The target was antibiotic biosynthesis monooxygenase from Actinomycetes.

Target sequence: MYVCVNRIRVIGSTEEYERVYREGSDFMATLPGHVRHKLLRSQREPAVYFSVAEWTDAESYRRMCEVPKVREIFDQVSDIIELENHECLIAYQGE

Starting antibody Fv, with heavy (H:) and light (L:) chains each numbered sequentially: VH: EVQLVESGGGLIQPGGSLRLSCSASEFTFSRYSMTWVRQAPGKGLEWVSIIYARGSTYYADSVKGRFSISRDDSRNTLYLQMNSLRAEDTAVYYCARLEFNPFSRPNSRYISIWGQGTMVTVSS VL: QSALTQPPSASGSPGQSVTISCTGTRSDDVNPDQISWYQQHPGKAPKLIISEVNKRPSGVPARFSGSKSGNRASLTVSGLQTEDEADYYCSSYDLRRRKYVFGTGTKVTVL

The two are predicted to dock like this:
Amino acid sequence: MYVCVNRIRVIGSTEEYERVYREGSDFMATLPGHVRHKLLRSQREPAVYFSVAEWTDAESYRRMCEVPKVREIFDQVSDIIELENHECLIAYQGE
Amino acid sequence: EVQLVESGGGLIQPGGSLRLSCSASEFTFSRYSMTWVRQAPGKGLEWVSIIYARGSTYYADSVKGRFSISRDDSRNTLYLQMNSLRAEDTAVYYCARLEFNPFSRPNSRYISIWGQGTMVTVSS
Amino acid sequence: QSALTQPPSASGSPGQSVTISCTGTRSDDVNPDQISWYQQHPGKAPKLIISEVNKRPSGVPARFSGSKSGNRASLTVSGLQTEDEADYYCSSYDLRRRKYVFGTGTKVTVL
């Protein structure tokens, strides 16, 4: 299980960002190796989001990152986001 | 094949105005940010202006207030309105398509496709 | 003046390697981790050679490679060929200022 966590600061319309994220996530869900995803609104930092996406392995994640349509979708908000990407393996999972 | 074709260049006197067009084909134009880059004869590349897919615009300091970038997504066309032209605006003007990678660390933006350019000469 | 500085020229014999540097003047005005490189032959439009520091687009020969260290990016042309004689520009996008910045340019000569 390969888990991608992003911290996203939105410097513009959060409604537009959420709409574009939904479009991008729905498309990514059609790609091989996608497991699930969440977009989380920070309750302590205004206009900050965390996305958590699970992929079966690193290769399926890397293939998704190279798909032109994924990049096209997110270009719609490229002027209003600052993004910090973290690629992770699960070190521990509780109940 | 993705293509960008500029037009509207020519000879103009200082203080004049010119409108450049760039026709785009073979991609979903409305989903891409676009940019103008110029090159004075014998000189390097200089960024001029960007218009984002959502329509926000930004300009180099050297052209701010004189140039206006716009787009018509229904016609797949990018425009650059150039007013109050000066001799230092003499250059080949390139239309270009921008890419954005939201997954790179840090995020990246670069030009993937260039047009062939149109020459603007500002001279008495 | 550009915030990205390149040597004005570089040269090598056929089969040798040439490395071109691209150095930011202030790290917060430049994103050296996401430098792209463009090749321009005389009278032609620029062409993307390297994106995202080290990614080579389809159709670009494997002898072109990119790297970076700190605020310095580098383009290396190995196995130099006569067709590699051109001008080379690095560039970076400044997200906070929403500015695209080009390097000063390097003329590569094949001896």

All structures and outcomes described here were predicted computationally, and none was tested by experiment.

The first trial, H:p.Pro102Tyr in CDR-H3, had an essentially neutral predicted effect. The proline had rested against Phe74 of the target. Tyrosine kept that contact, reached target Ile81 and Leu83, and lay against and hydrogen-bonded to target Tyr17, while H:Asn107 gained a hydrogen bond to the Leu83 backbone. Why these additions brought no benefit was unclear, and the starting sequence remained the working design.

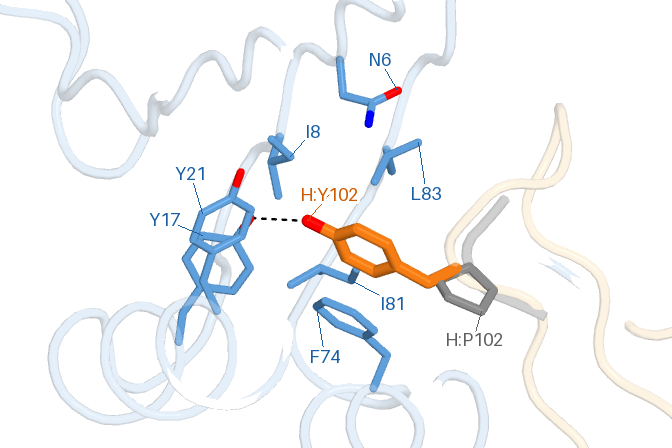
H:p.Pro102Tyr near target Tyr17, Phe74, Ile81 and Leu83, with the old side chain gray, the new one orange and target residues blue. The close-ups each come from a single predicted structure, whose polar contacts are dashed; some don't hold up in repeat predictions, and the text doesn't count them.

In CDR-H2, H:p.Arg54Val had a negative predicted effect. Arginine had lain against target Asp79 and formed a salt bridge with it, whereas valine only grazed Asp79 and nearby Gln76. A short, uncharged side chain probably lacked both the reach and the charge suited to this acidic loop.

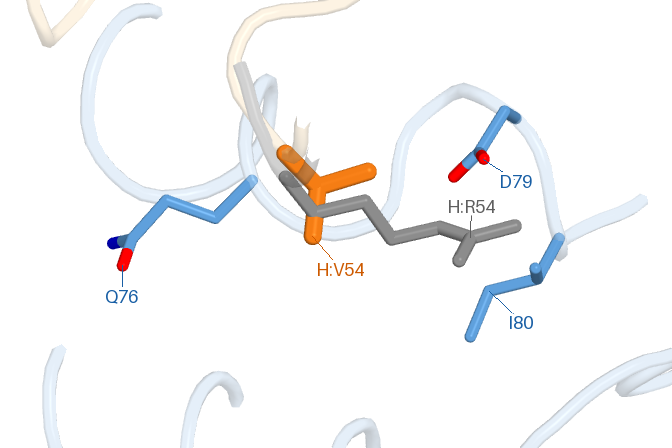
H:p.Arg54Val beside target Gln76, Asp79 and Ile80.

For H:p.Arg54Asp, at the same position, the predicted effect was strongly negative. The variant could not be placed reliably on the target, so its contacts were unknown. A plausible cause was that the salt bridge to target Asp79 had been exchanged for repulsion between carboxylates.

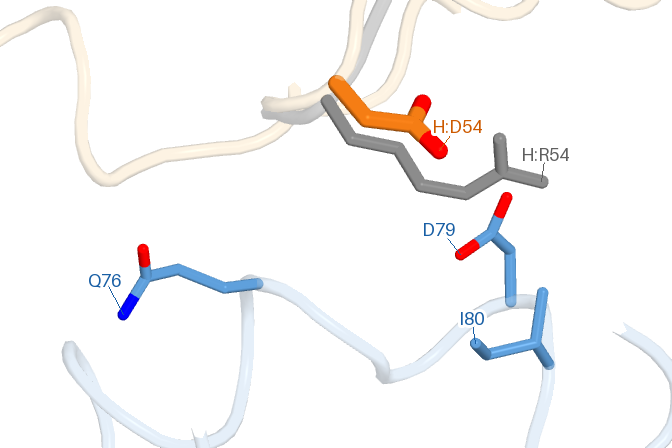
H:p.Arg54Asp laid onto the working design's pose, near target Gln76, Asp79 and Ile80.

The fourth trial introduced H:p.Phe100Trp in CDR-H3, with a negative predicted effect. Phenylalanine had nestled against target Phe74, Asp75 and Ser78, where a helix gave way to a loop. Tryptophan retained these neighbours and added target Ile81, so lost contacts did not explain the result. The bulkier indole may have fitted the site less comfortably.

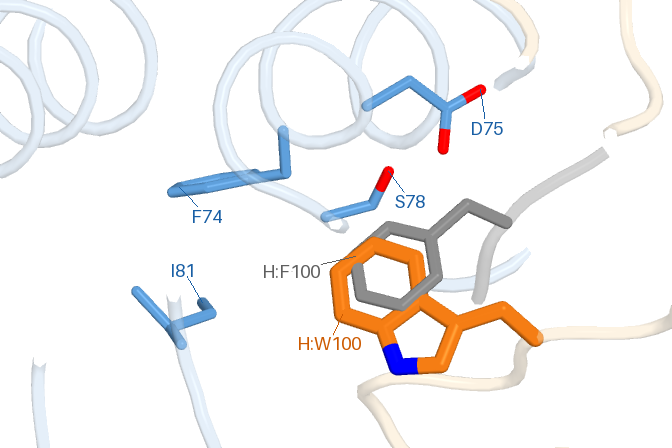
H:p.Phe100Trp among target Phe74, Asp75, Ser78 and Ile81.

Back in CDR-H2, H:p.Arg54Tyr produced a large negative predicted effect. No dependable arrangement of the complex emerged. Tyrosine offered length and a hydroxyl group but could not reproduce the salt bridge to target Asp79, which suggested that size was no substitute for the chemistry of arginine.

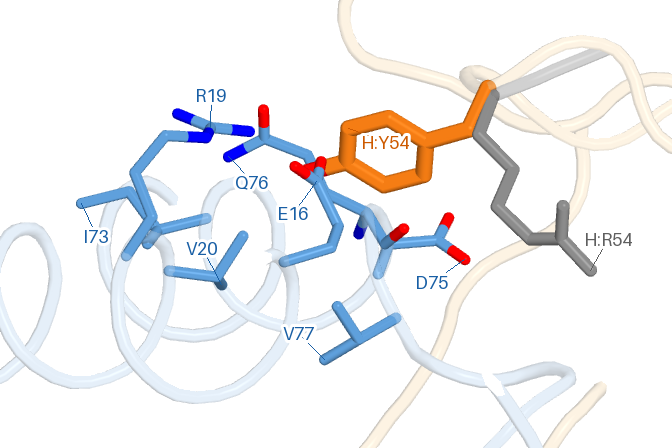
H:p.Arg54Tyr superimposed on the working design's pose, near target Glu16, Arg19, Asp75 and Gln76.

The predicted effect of H:p.Phe103Leu, in CDR-H3, was negative. The phenyl ring had occupied a hydrophobic patch formed by the helical target residues Met64, Cys65 and Val70, whereas the placement of the leucine variant was uncertain. Since leucine is also hydrophobic, the patch may have needed the broader, flatter surface of the ring.

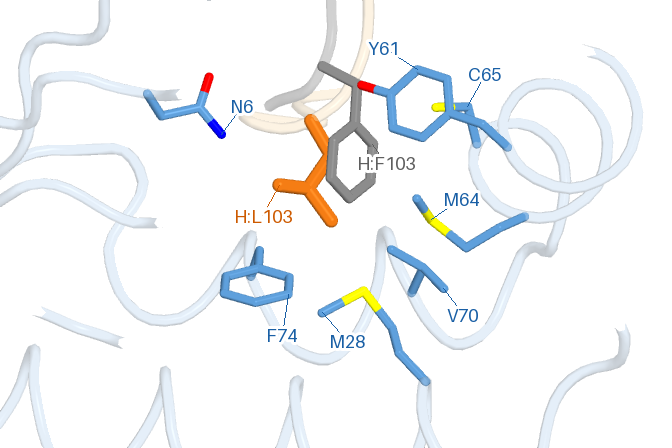
H:p.Phe103Leu with target Tyr61, Met64, Cys65, Val70 and Phe74.

The same exchange earlier in the loop, H:p.Phe100Leu, had a strongly negative predicted effect. The model gave no trustworthy complex in which to look for the former contacts with target Phe74, Asp75 and Ser78. A smaller, branched side chain presumably covered that surface poorly and gave up the aromatic pairing with Phe74.

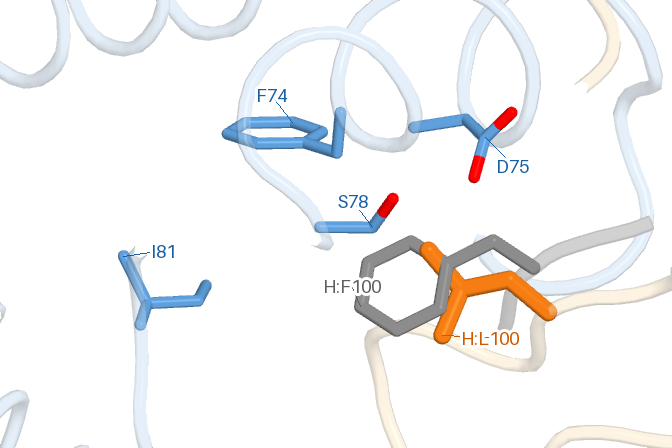
H:p.Phe100Leu beside target Phe74, Asp75, Ser78 and Ile81.

With H:p.Phe100Met, the predicted effect was again strongly negative. The binding geometry was unresolved, and methionine's flexibility apparently did not compensate for removing the ring from target Phe74. Together with the milder penalty for tryptophan, this pointed to a preference for an aromatic side chain of phenylalanine's size.

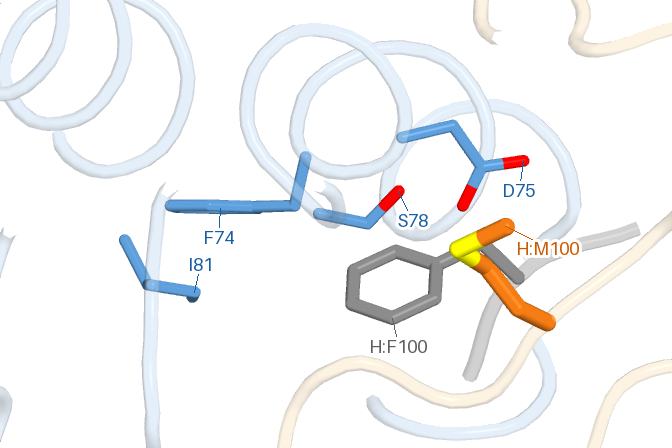
H:p.Phe100Met with target Phe74, Asp75, Ser78 and Ile81.

The ninth trial, H:p.Arg31Leu in CDR-H1, made no appreciable difference to the prediction. Leucine preserved the contact with target Glu72 but lost the salt bridge to target Glu23. Elsewhere, H:Asn107 and H:Arg109 gained hydrogen bonds to the target backbone at Leu83 and Ile81, respectively. Either the salt bridge mattered little or these gains offset it, and the arginine was retained.

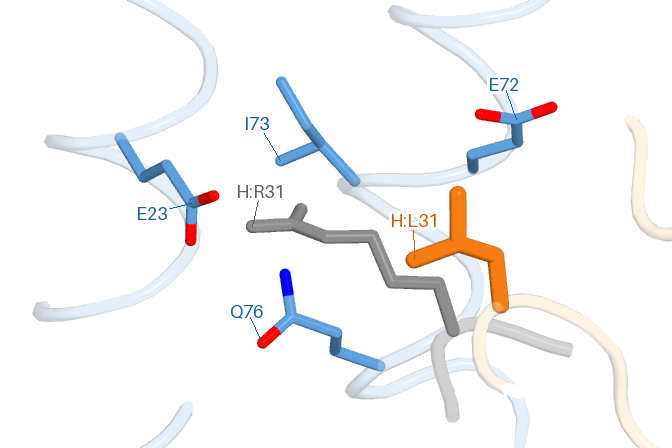
H:p.Arg31Leu near target Glu23, Glu72, Ile73 and Gln76.

In the same loop, H:p.Ser33Asp had a markedly negative predicted effect. Serine had hydrogen-bonded to target Asp75 through both its backbone and its hydroxyl group. Although the variant's position could not be established, aspartate would probably have removed a hydrogen-bond donor and set a negative charge against Asp75. The working design was still the starting sequence.

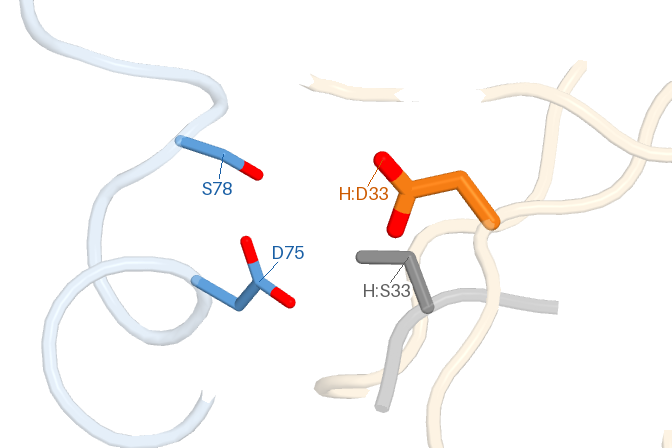
H:p.Ser33Asp beside target Asp75 and Ser78.

Next came H:p.Ser104Ala in CDR-H3, whose predicted effect was positive. Neither residue made a persistent contact with the target in this comparison. H:Asn107 gained a hydrogen bond to the backbone of target Leu83, and H:Tyr110 lost one to target Arg71. That gain had also appeared in neutral trials, so the contacts did not explain the improvement, although a change in the loop's conformational preference was possible. The mutation entered the working design.

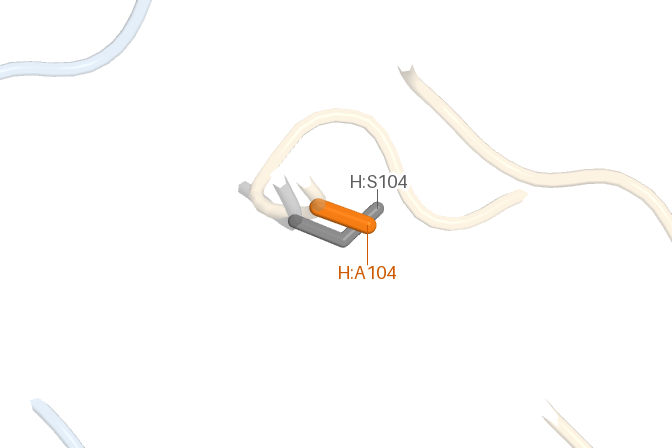
H:p.Ser104Ala, with no target residue close enough to be drawn.

On this background, H:p.Tyr32Ser in CDR-H1 had a positive predicted effect. Tyrosine had leaned on target Glu72 and hydrogen-bonded to it, while serine made no lasting contact, and H:Arg54 newly touched target Gln76. Removing the bulky ring may have let the neighbouring loops settle more favorably against the helix. This mutation was also carried forward.

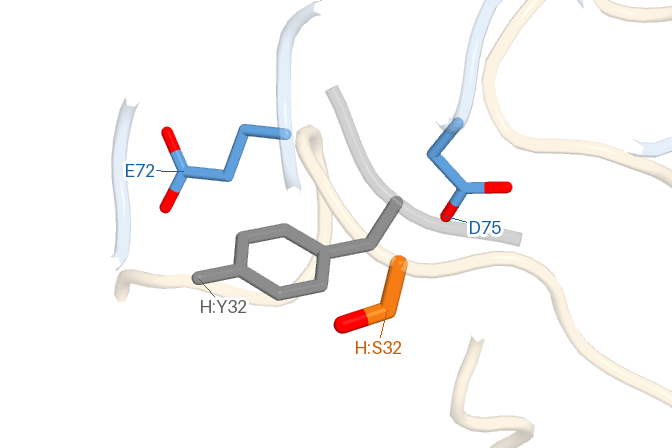
H:p.Tyr32Ser near target Glu72 and Asp75.

The thirteenth trial, H:p.Arg54Lys in CDR-H2, gave a negative predicted effect. In the working design, arginine now lay against target Glu16 and Gln76 and formed a salt bridge with Glu16. Lysine bridged to target Glu16 and Asp79 but lacked that packing, and H:Arg105 lost its hydrogen bond to the backbone of target Asn85. Positive charge alone therefore seemed insufficient, and the reach and flat guanidinium group of arginine probably also counted.

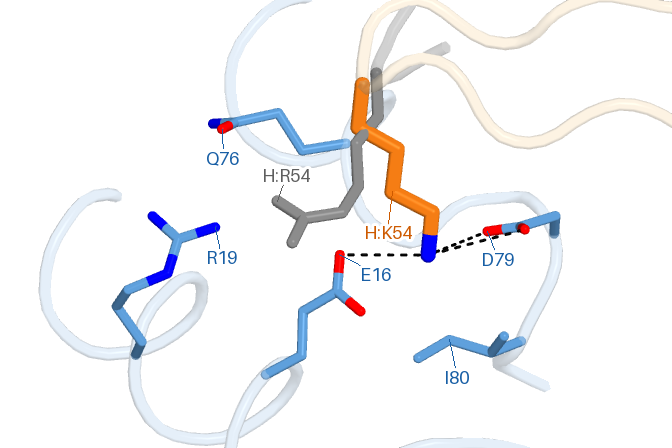
H:p.Arg54Lys among target Glu16, Gln76 and Asp79.

For L:p.Arg98Tyr in CDR-L3, the predicted effect was negative. Arginine had hydrogen-bonded to the target backbone at Ile11 and Asp79. Tyrosine rested against Asp79 and kept only the bond to that residue. The heavy chain also lost the salt bridge from H:Arg105 to target Glu87, and the hydrogen bonds from H:Asn107 and H:Arg109 to the target backbone at Leu83 and Ile81. By spanning two target loops, the arginine may have steadied this side of the interface, and it was kept.

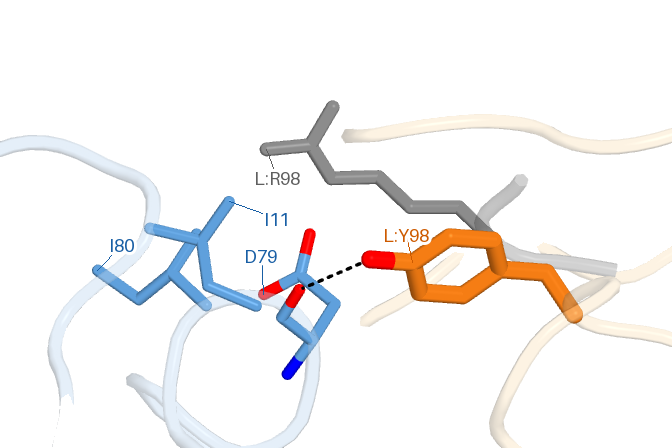
L:p.Arg98Tyr beside target Ile11, Asp79 and Ile80.

The CDR-H3 mutation H:p.Arg109Phe had a strongly positive predicted effect. Arginine's hydrogen bonds to the target backbone at Ser78 and Ile81 gave way to a ring lying against Ser78. Elsewhere, H:Arg97 gained a salt bridge to target Glu72, H:Glu99 met target Arg71, and H:Ser56 closed against target Asp79. The salt bridge between H:Arg105 and target Glu87 was lost, as was the contact between L:Leu95 and target Ile11. The benefit may thus have come from a wider reseating on the target helix as well as from the ring itself. The working design acquired this mutation.

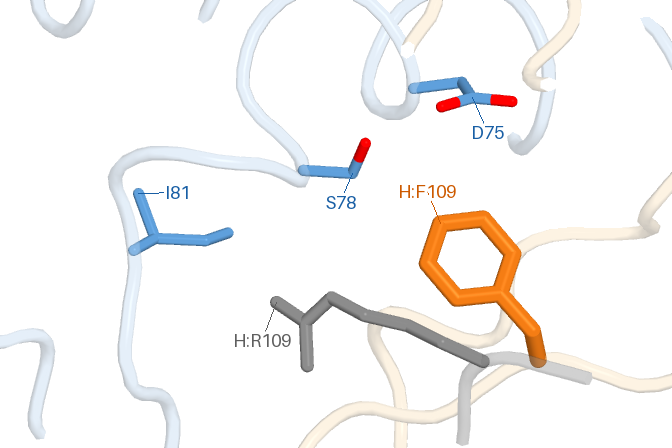
H:p.Arg109Phe with target Asp75, Ser78 and Ile81.

In the same loop, H:p.Arg105Tyr was about neutral in its predicted effect. Arginine had lain along the target strand at Glu84 and Asn85, and tyrosine covered Glu84 and His86 instead. New hydrogen bonds joined H:Arg31 to target Gln76 and L:Arg98 to the backbone of target Ser78, and H:Phe103 reached target Arg71, but H:Asn107 lost its bond to the backbone of target Ile81. The strand appeared to accept either large side chain, and the mutation was not adopted.

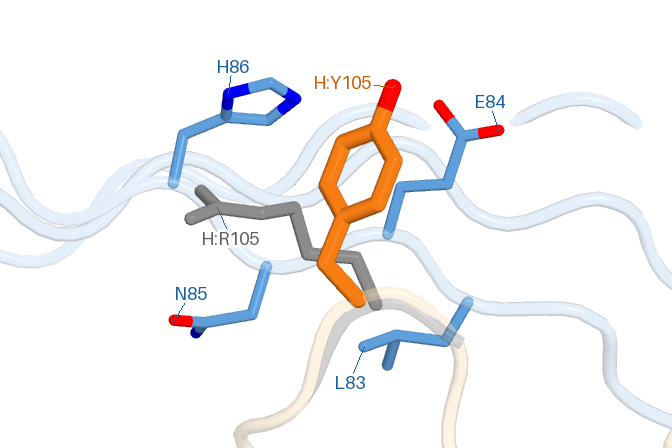
H:p.Arg105Tyr alongside target Leu83, Glu84, Asn85 and His86.

In CDR-L2, L:p.Lys55Thr left the prediction essentially unchanged. Lysine had formed a salt bridge with target Glu66 while sitting close to the like charge of target Arg71. Threonine made no sustained contact, and L:Glu52 lost its salt bridge to Arg71. Lost attraction and relieved repulsion may have roughly cancelled, and the lysine stayed.

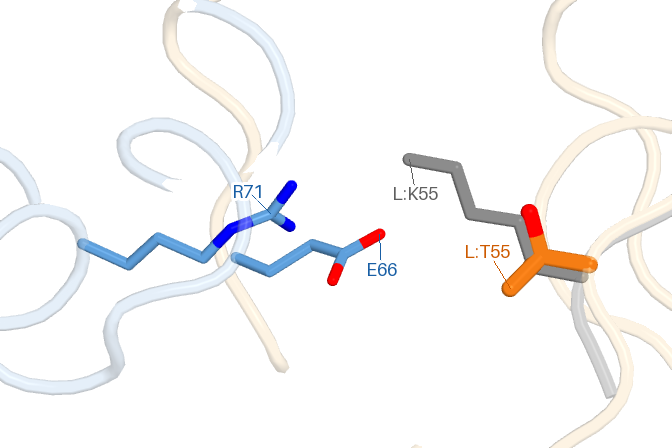
L:p.Lys55Thr near target Glu66 and Arg71.

The best design overall combined H:p.Tyr32Ser, H:p.Ser104Ala and H:p.Arg109Phe. Their joint predicted effect relative to the start was strongly positive, and the interface was modelled with confidence.

Final sequence: VH: EVQLVESGGGLIQPGGSLRLSCSASEFTFSRSSMTWVRQAPGKGLEWVSIIYARGSTYYADSVKGRFSISRDDSRNTLYLQMNSLRAEDTAVYYCARLEFNPFARPNSFYISIWGQGTMVTVSS VL: QSALTQPPSASGSPGQSVTISCTGTRSDDVNPDQISWYQQHPGKAPKLIISEVNKRPSGVPARFSGSKSGNRASLTVSGLQTEDEADYYCSSYDLRRRKYVFGTGTKVTVL

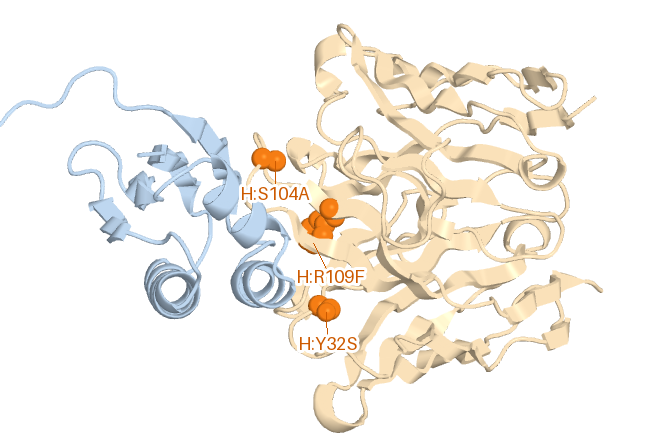
The final complex, with the target pale blue, the binder pale orange and the side chains that differ from the start as orange spheres.

Taken together, the predictions favored a binder that presented phenylalanine rings from CDR-H3: H:Phe100 against target Phe74, Asp75, Ser78 and Ile81, H:Phe103 on target Met64, Cys65 and Val70, and H:Phe109 against target Ser78. Around these, they favored a small hydrogen-bond donor, H:Ser33, facing target Asp75, together with H:Arg54 near target Glu16 and Asp79 and L:Arg98 reaching the Asp79 backbone and target Glu82. In the final model, H:Ala104 and H:Asn107 also formed backbone hydrogen bonds with the target strand at Asn85 and Leu83. The small residues H:Ser32 and H:Ala104 were preferred, whereas H:Arg31, H:Pro102, H:Arg105 and L:Lys55 each tolerated the one replacement tried. The predictions argued against placing acidic side chains opposite target Asp75 or Asp79, exchanging H:Phe100 or H:Phe103 for nonaromatic residues, enlarging H:Phe100 to tryptophan, and replacing L:Arg98 with tyrosine or H:Arg54 even with lysine.